The target is Cys-tRNA(Pro)/Cys-tRNA(Cys) deacylase from Gammaproteobacteria.

Target sequence: MTPAIVTAQRAGIVFQVHEYQHDPAAESYGEEAAAALGLDPACVFKTLLVSLSGHKSPLAVAVLPVSHRLSLKAIAKALGAKKADMADPKAAERSSGYVVGGISPLGQKKALPTVIDSSAEALPQINVSAGRRGLEIELAPADLARLTRGIFAPLITE

Starting minibinder sequence: NGEHKEEDRRDVREASRRIRELFEKIERLGYIDGEIKREVLDVFSDAFHIYKRADRRGRDIEELEELMDELEKLMQDTLYK

Co-folded model of the target and the binder:
Amino acid sequence: MTPAIVTAQRAGIVFQVHEYQHDPAAESYGEEAAAALGLDPACVFKTLLVSLSGHKSPLAVAVLPVSHRLSLKAIAKALGAKKADMADPKAAERSSGYVVGGISPLGQKKALPTVIDSSAEALPQINVSAGRRGLEIELAPADLARLTRGIFAPLITE
Amino acid sequence: NGEHKEEDRRDVREASRRIRELFEKIERLGYIDGEIKREVLDVFSDAFHIYKRADRRGRDIEELEELMDELEKLMQDTLYK
């Protein structure tokens, strides 16, 4: 049982856990999950850590659809930072307590500013990693925002 | 602030060179395997630290910043996809 699942359980929210057999050779972790679970890719979200410049927090969490790229300018704007960059993978793993490719926005070791792409607001449920490849947690976006103290903002390019 | 100006400029030029060489290598090879992915991460990590220090000290970082932006796009397309 992962820290993400424990967090959801302790919060008493409605959620489901989905497991699938992941392929180590798969090129896209999130699109693999969508295909394996028969889900619309627009409902499957990836979790990335960014480094912030000009902000009190050195890191932040971005949650966005798997089929899009994160706009680093957009997350910097949403958080009032001067600039955002992709986090050093080792720093991301140390901060979150997860391994890259399976980072959950829930149950991270350090609480970070969190931004969820605004497309999530139109969806009754979204899927995010539950803390490893092959394990997804399905929950309401409002519950995710509440549990992460996150905000919704546009995060995708184009 | 001015004490390390020449060292910072050298580091910025070197980081920029490493990113350019990495892109040329990838273009020449036409593929990105696990070994190339590790190299991308190493080059980015080193450049990031140089960039942050140089930016904090007010150095000229425009070219390095543009190269890092392109490298971050590659990272998202290959490592965080």

All structures here are computer models, and every effect on binding is predicted from them rather than measured.

## Candidate 1: E72L

Q: Binder Glu72 rests against target Leu72, Asp85 and Met86, and hydrogen-bonds to the Met86 backbone. How does E72L change predicted affinity?

A: Predicted affinity falls sharply. The binder has no reliable modelled placement, so contacts cannot explain the loss. Leucine removes a negative charge beside Asp85, but its branched, oily side chain may fit this partly polar spot badly. The start remains the working design.

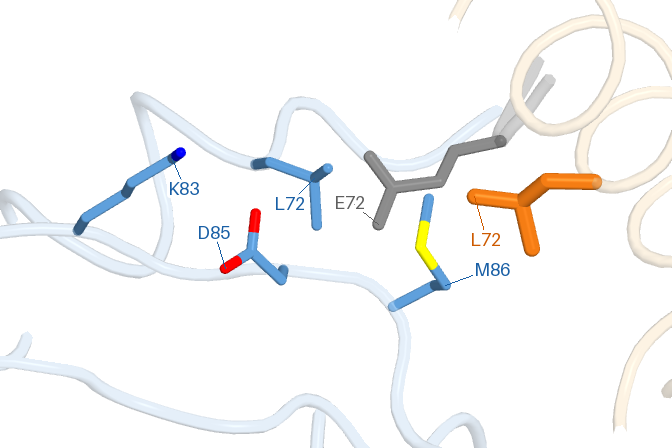
E72L beside target Leu72, Lys83, Asp85 and Met86, with the old side chain gray, the new one orange and target residues blue. The close-ups each come from a single predicted structure, whose polar contacts are dashed; the description keeps to bonds found in a majority of the models.

## Candidate 2: F44H

Q: Phe44, on the binder's second helix, grazes target Asp85 and Met86. With F44H, would the complex be more or less stable?

A: About equally stable, by prediction. His44 lies against Met86, and binder Lys73 meets target Arg69. One flat ring seems able to replace another, but the mutation is not kept.

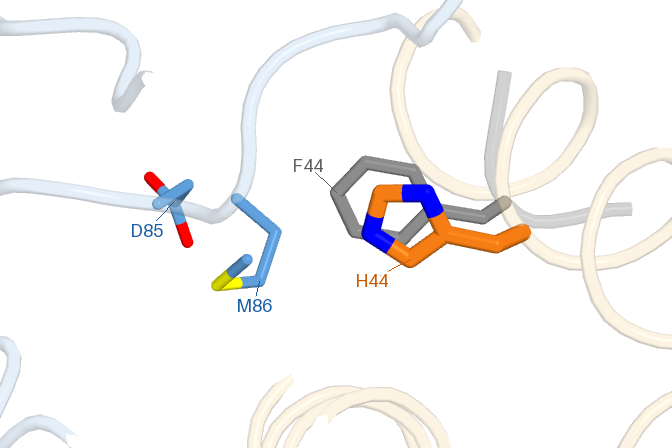
F44H with target Asp85 and Met86.

## Candidate 3: F44N

Q: F44N replaces the same lightly touching ring with a small amide. Should it be considered a gain-of-binding variant?

A: No, it is predicted to lose binding heavily and is dropped. No dependable bound arrangement emerges. Since histidine is tolerated, the missing ring is a likelier cause than polarity alone.

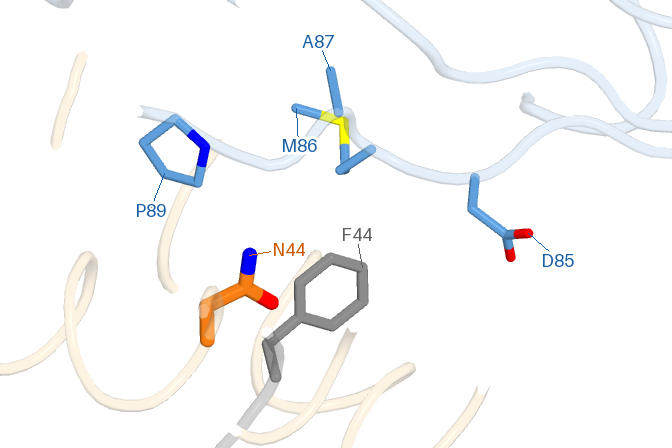
F44N with target Asp85, Met86, Ala87 and Pro89.

## Candidate 4: Q76I

Q: Gln76, on the binder's third helix, nestles among target Arg69, Leu70 and Met86 and hydrogen-bonds to the Leu70 backbone. What does Q76I do to predicted affinity?

A: It falls steeply, and the binder's position becomes uncertain. Isoleucine's side chain cannot hydrogen-bond, which may leave the target backbone without a partner. Gln76 stays.

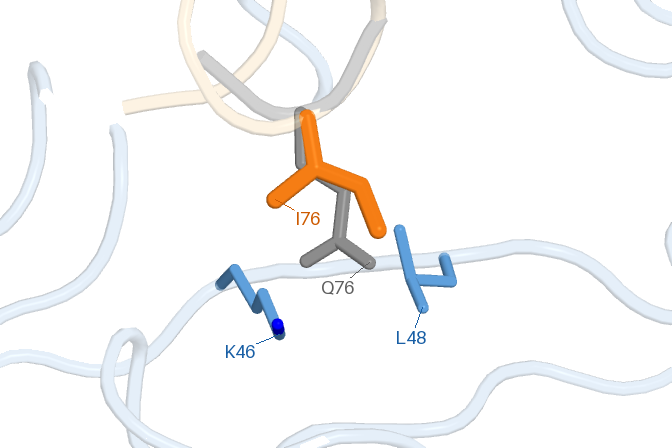
Q76I near target Lys46 and Leu48, with the old binder laid onto the new pose.

## Candidate 5: F44Y

Q: F44Y adds a hydroxyl to the binder ring that skims target Asp85 and Met86. Would the complex be more or less stable?

A: Much more stable in the prediction, and this becomes the working design. Tyr44 hydrogen-bonds to the Met86 backbone and presses on Met86 and Pro89, probably anchoring a previously loose ring. The binder also shifts: its Lys37 reaches target Ala26 and Tyr29, and its Leu41 meets Val100, while its Lys52 lets go of Ser53.

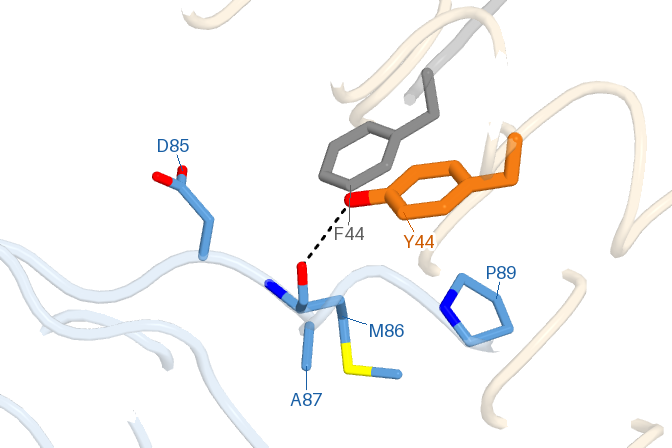
F44Y with target Asp85, Met86, Ala87 and Pro89.

## Candidate 6: K81I

Q: The binder's terminal Lys81 now pairs backbone to backbone with target Thr47, forms a salt bridge with Glu136, and hydrogen-bonds to Ser129 and the Arg132 and Leu135 backbones. Is K81I a gain-of-binding variant?

A: No, it loses predicted binding and is set aside. Ile81 leans on target Tyr29, Gly30, Ala33, Gly101 and Glu136 but makes none of those polar links. Its branching may keep the backbone from settling against Thr47.

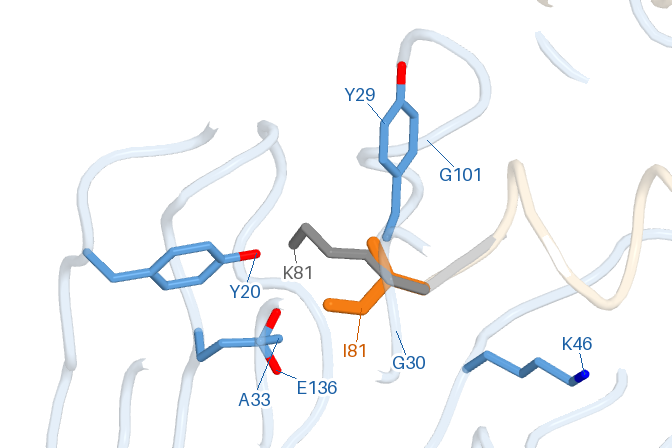
K81I with target residues including Tyr29, Gly30, Ala33, Gly101 and Glu136.

## Candidate 7: K37R+K81P

Q: Binder Lys37, on the second helix, hydrogen-bonds to the backbones of target Ala26 and Glu27 and touches Tyr29, while Lys81 holds Thr47 and its other partners. How does predicted affinity respond to K37R+K81P?

A: It drops greatly, so both lysines stay. Arg37 bonds to the target's Pro24 and Ala26 backbones but sits near positively charged Arg133. Pro81 makes only glancing contacts, and binder Thr78 loses its backbone bond to target Tyr29. Proline's rigidity and missing backbone NH could be responsible, though neither mutation is tested alone.

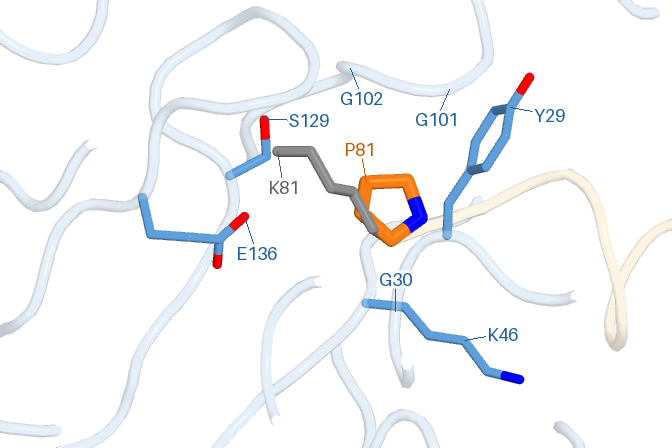
K81P with target residues including Tyr29, Lys46, Gly101 and Glu136.

## Candidate 8: G34E+E72G

Q: Binder Gly34, on the second helix, shares a backbone hydrogen bond with target Pro24, and binder Glu72 touches Met86 near Asp85. Would G34E+E72G make the complex more or less stable?

A: More stable, as modelled, and both mutations join the working design. Glu34 hydrogen-bonds to target Tyr29 and forms a salt bridge with Arg133, while Gly72 hardly reaches Met86. Binder Ile32 gains a bond to target Glu27, and Lys52 regains Ser53. The new charge pair may help, as may easing repulsion from Asp85 without leucine's bulk, but their shares cannot be separated.

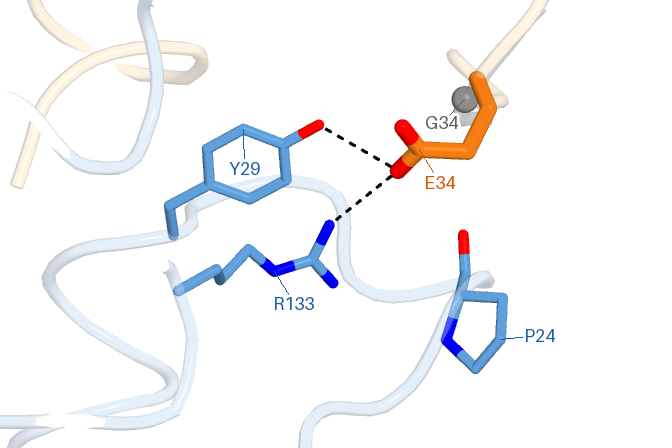
G34E with target Pro24, Tyr29 and Arg133.

## Candidate 9: F48K

Q: Phe48, on the binder's second helix, covers target Ser51 and Asp88. Does F48K count as a gain-of-binding variant?

A: No, the predicted loss is large, and Phe48 stays. Lys48 hydrogen-bonds to Ser51 and the Met86 backbone and touches Asp85. However, the binder shifts, and its Ile32 and Lys37 lose contacts with target Ala26 and Glu27. The ring probably maintains an orientation worth more than the new bonds.

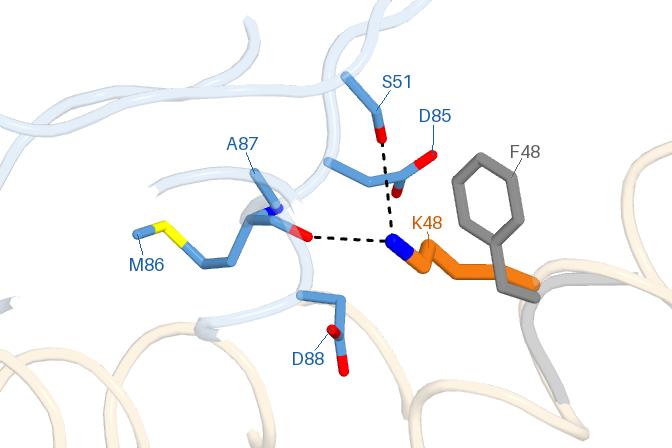
F48K near target Ser51, Asp85, Met86 and Asp88, with the old binder laid onto the new pose.

## Candidate 10: K37Y

Q: Binder Lys37 grips the target's Ala26 and Glu27 backbones, despite the like charge of nearby Arg133. What happens to predicted affinity with K37Y?

A: It falls, and the mutation is discarded. Tyr37 merely brushes target Val100, and binder Ile32, Ser45 and Asp77 lose contacts too. A flexible amine likely suits this loop's backbone oxygens better than a bulky ring does.

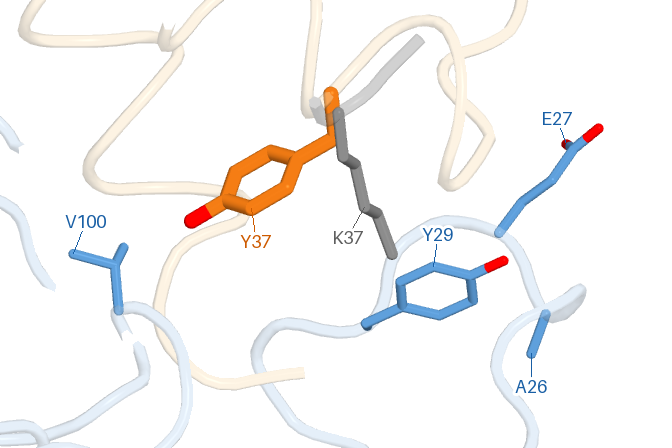
K37Y with target Ala26, Glu27, Tyr29 and Val100.

## Candidate 11: I32L+K73E

Q: Ile32, in a binder loop, bonds through its backbone to target Glu27, while Lys73, on the third helix, lies against like-charged target Arg69. Would I32L+K73E leave the complex more or less stable?

A: Computed stability is about equal, and neither is kept. Glu73 forms a salt bridge with Arg69, but Leu32 has no lasting contact. A gain and a loss may cancel, or both may be minor.

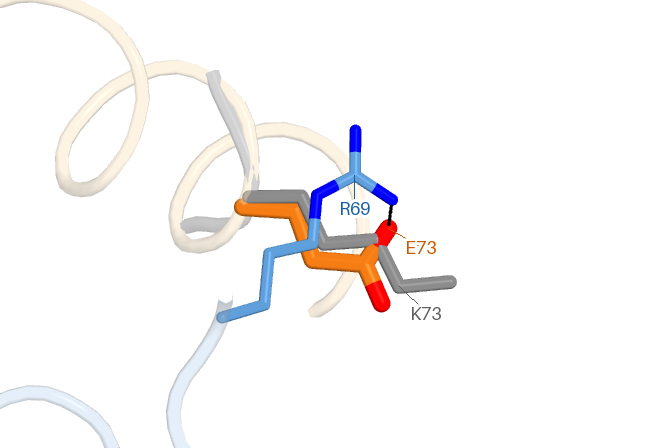
K73E with target Arg69.

## Candidate 12: K37R+T78V

Q: Binder Lys37 holds the target loop at Ala26 and Glu27. Thr78, on the binder's third helix, touches Glu27 and pairs with the Tyr29 backbone. Is K37R+T78V a gain-of-binding variant?

A: No, it is expected to lose binding and is left out. Arg37 only skims the loop, Val78 has no stable contact, and binder Ile32 and Lys81 lose hydrogen bonds. This edge of the interface appears to loosen, through either mutation or both.

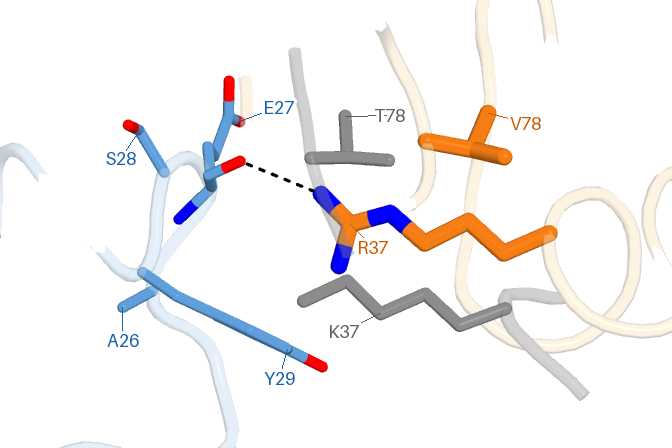
K37R+T78V with target Ala26, Glu27, Ser28 and Tyr29.

## Candidate 13: K52M

Q: Lys52, on the binder's second helix, hydrogen-bonds to target Ser53 and forms a salt bridge with Asp85. How does K52M affect predicted affinity?

A: Predicted affinity holds steady, although Met52 finds no consistent partner. Lysine's bonds may barely repay the cost of shedding water. The working design is unchanged.

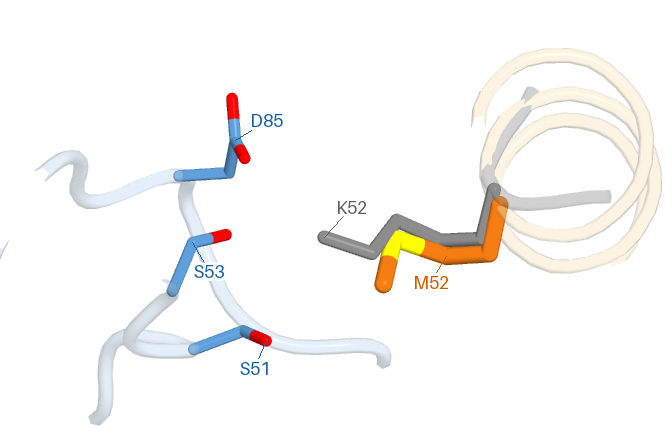
K52M with target Ser51, Ser53 and Asp85.

## Candidate 14: H4D+K5E

Q: Binder His4 and Lys5, where the first helix begins, have no persistent target contact. With H4D+K5E, would the complex be more or less stable?

A: About equally stable in the model. The acidic replacements also stay out of contact, which probably explains why the charge change matters little. They are not carried forward.

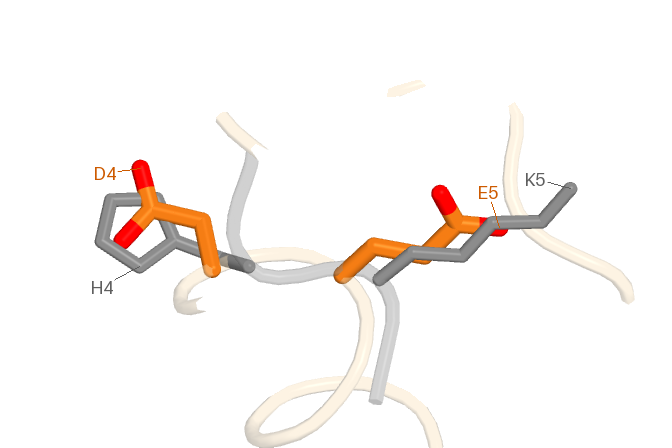
H4D+K5E, with no target residue near enough to draw.

## Candidate 15: K81S

Q: Binder Lys81 pairs with the target's Thr47 backbone and reaches Ser129, Arg132, Leu135 and Glu136. Should K81S be considered a gain-of-binding variant?

A: No, the predicted effect is neutral, and Lys81 stays. Ser81 gives up the salt bridge but touches target Tyr29, bonds to the Gly101 backbone and keeps the Thr47 pairing. Isoleucine and proline both lose that pairing, suggesting it matters more than the charge.

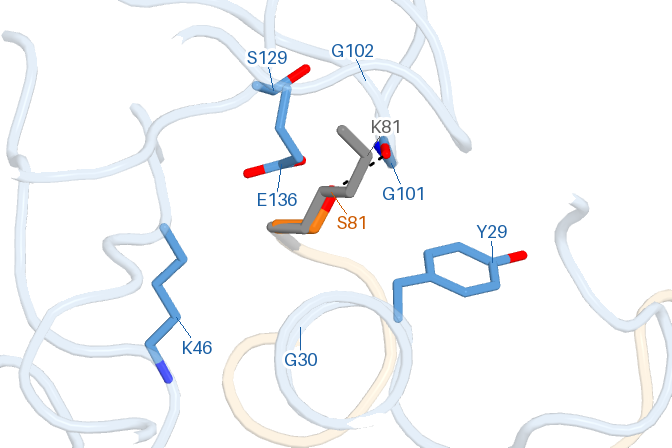
K81S with target residues including Tyr29, Gly101, Ser129 and Glu136.

## Candidate 16: I61T+D69E

Q: Ile61, in a binder loop, has no regular target contact, and Asp69, on the third helix, sits near like-charged target Asp85. What change in predicted affinity follows I61T+D69E?

A: Essentially none, and the pair is not adopted. Neither Thr61 nor Glu69 engages the target steadily, so both positions seem peripheral.

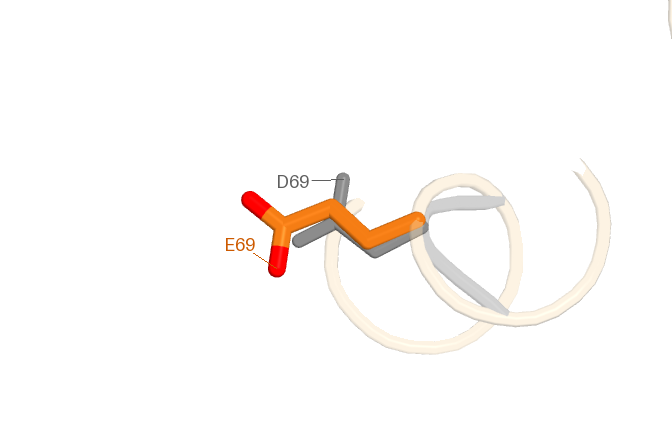
D69E, with no target residue near enough to draw.

## What this target wants

The best design overall is candidate 8, which carries G34E+F44Y+E72G and is predicted to bind far better than the start.

Final sequence: NGEHKEEDRRDVREASRRIRELFEKIERLGYIDEEIKREVLDVYSDAFHIYKRADRRGRDIEELEELMDELGKLMQDTLYK

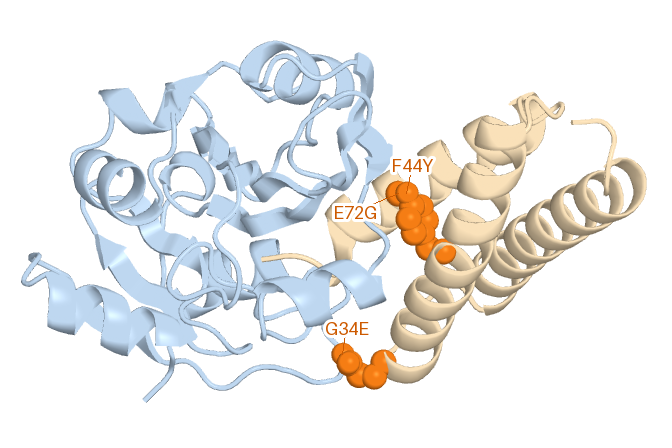
The final complex, with the target pale blue, the binder pale orange and the positions of G34E+F44Y+E72G as orange spheres.

On the binder's second helix, the predictions favor Tyr44, whose ring covers target Met86 and Pro89 while its hydroxyl reaches the backbone, and Phe48 against Ser51 and Asp88. They also favor Lys37 for the target's Ala26 and Glu27 backbones. An acidic residue at binder position 34, facing Tyr29 and Arg133, is favored together with glycine at 72.

Toward the binder's end, they favor Gln76 bonded to target Leu70, and a backbone able to pair with target Tyr29 at position 78 and Thr47 at position 81, where lysine or serine serves. Binder positions 4, 5, 32, 52, 61, 69 and 73 tolerate the mutations tried.

The predictions argue against Tyr37, Asn44, Lys48, Leu72, Ile76 and Ile81 in the binder, and against Arg37 combined with Pro81 or Val78. Much of what this target offers is exposed backbone, and the models favor a binder that meets it with well-placed hydrogen bonds while keeping its aromatic packing.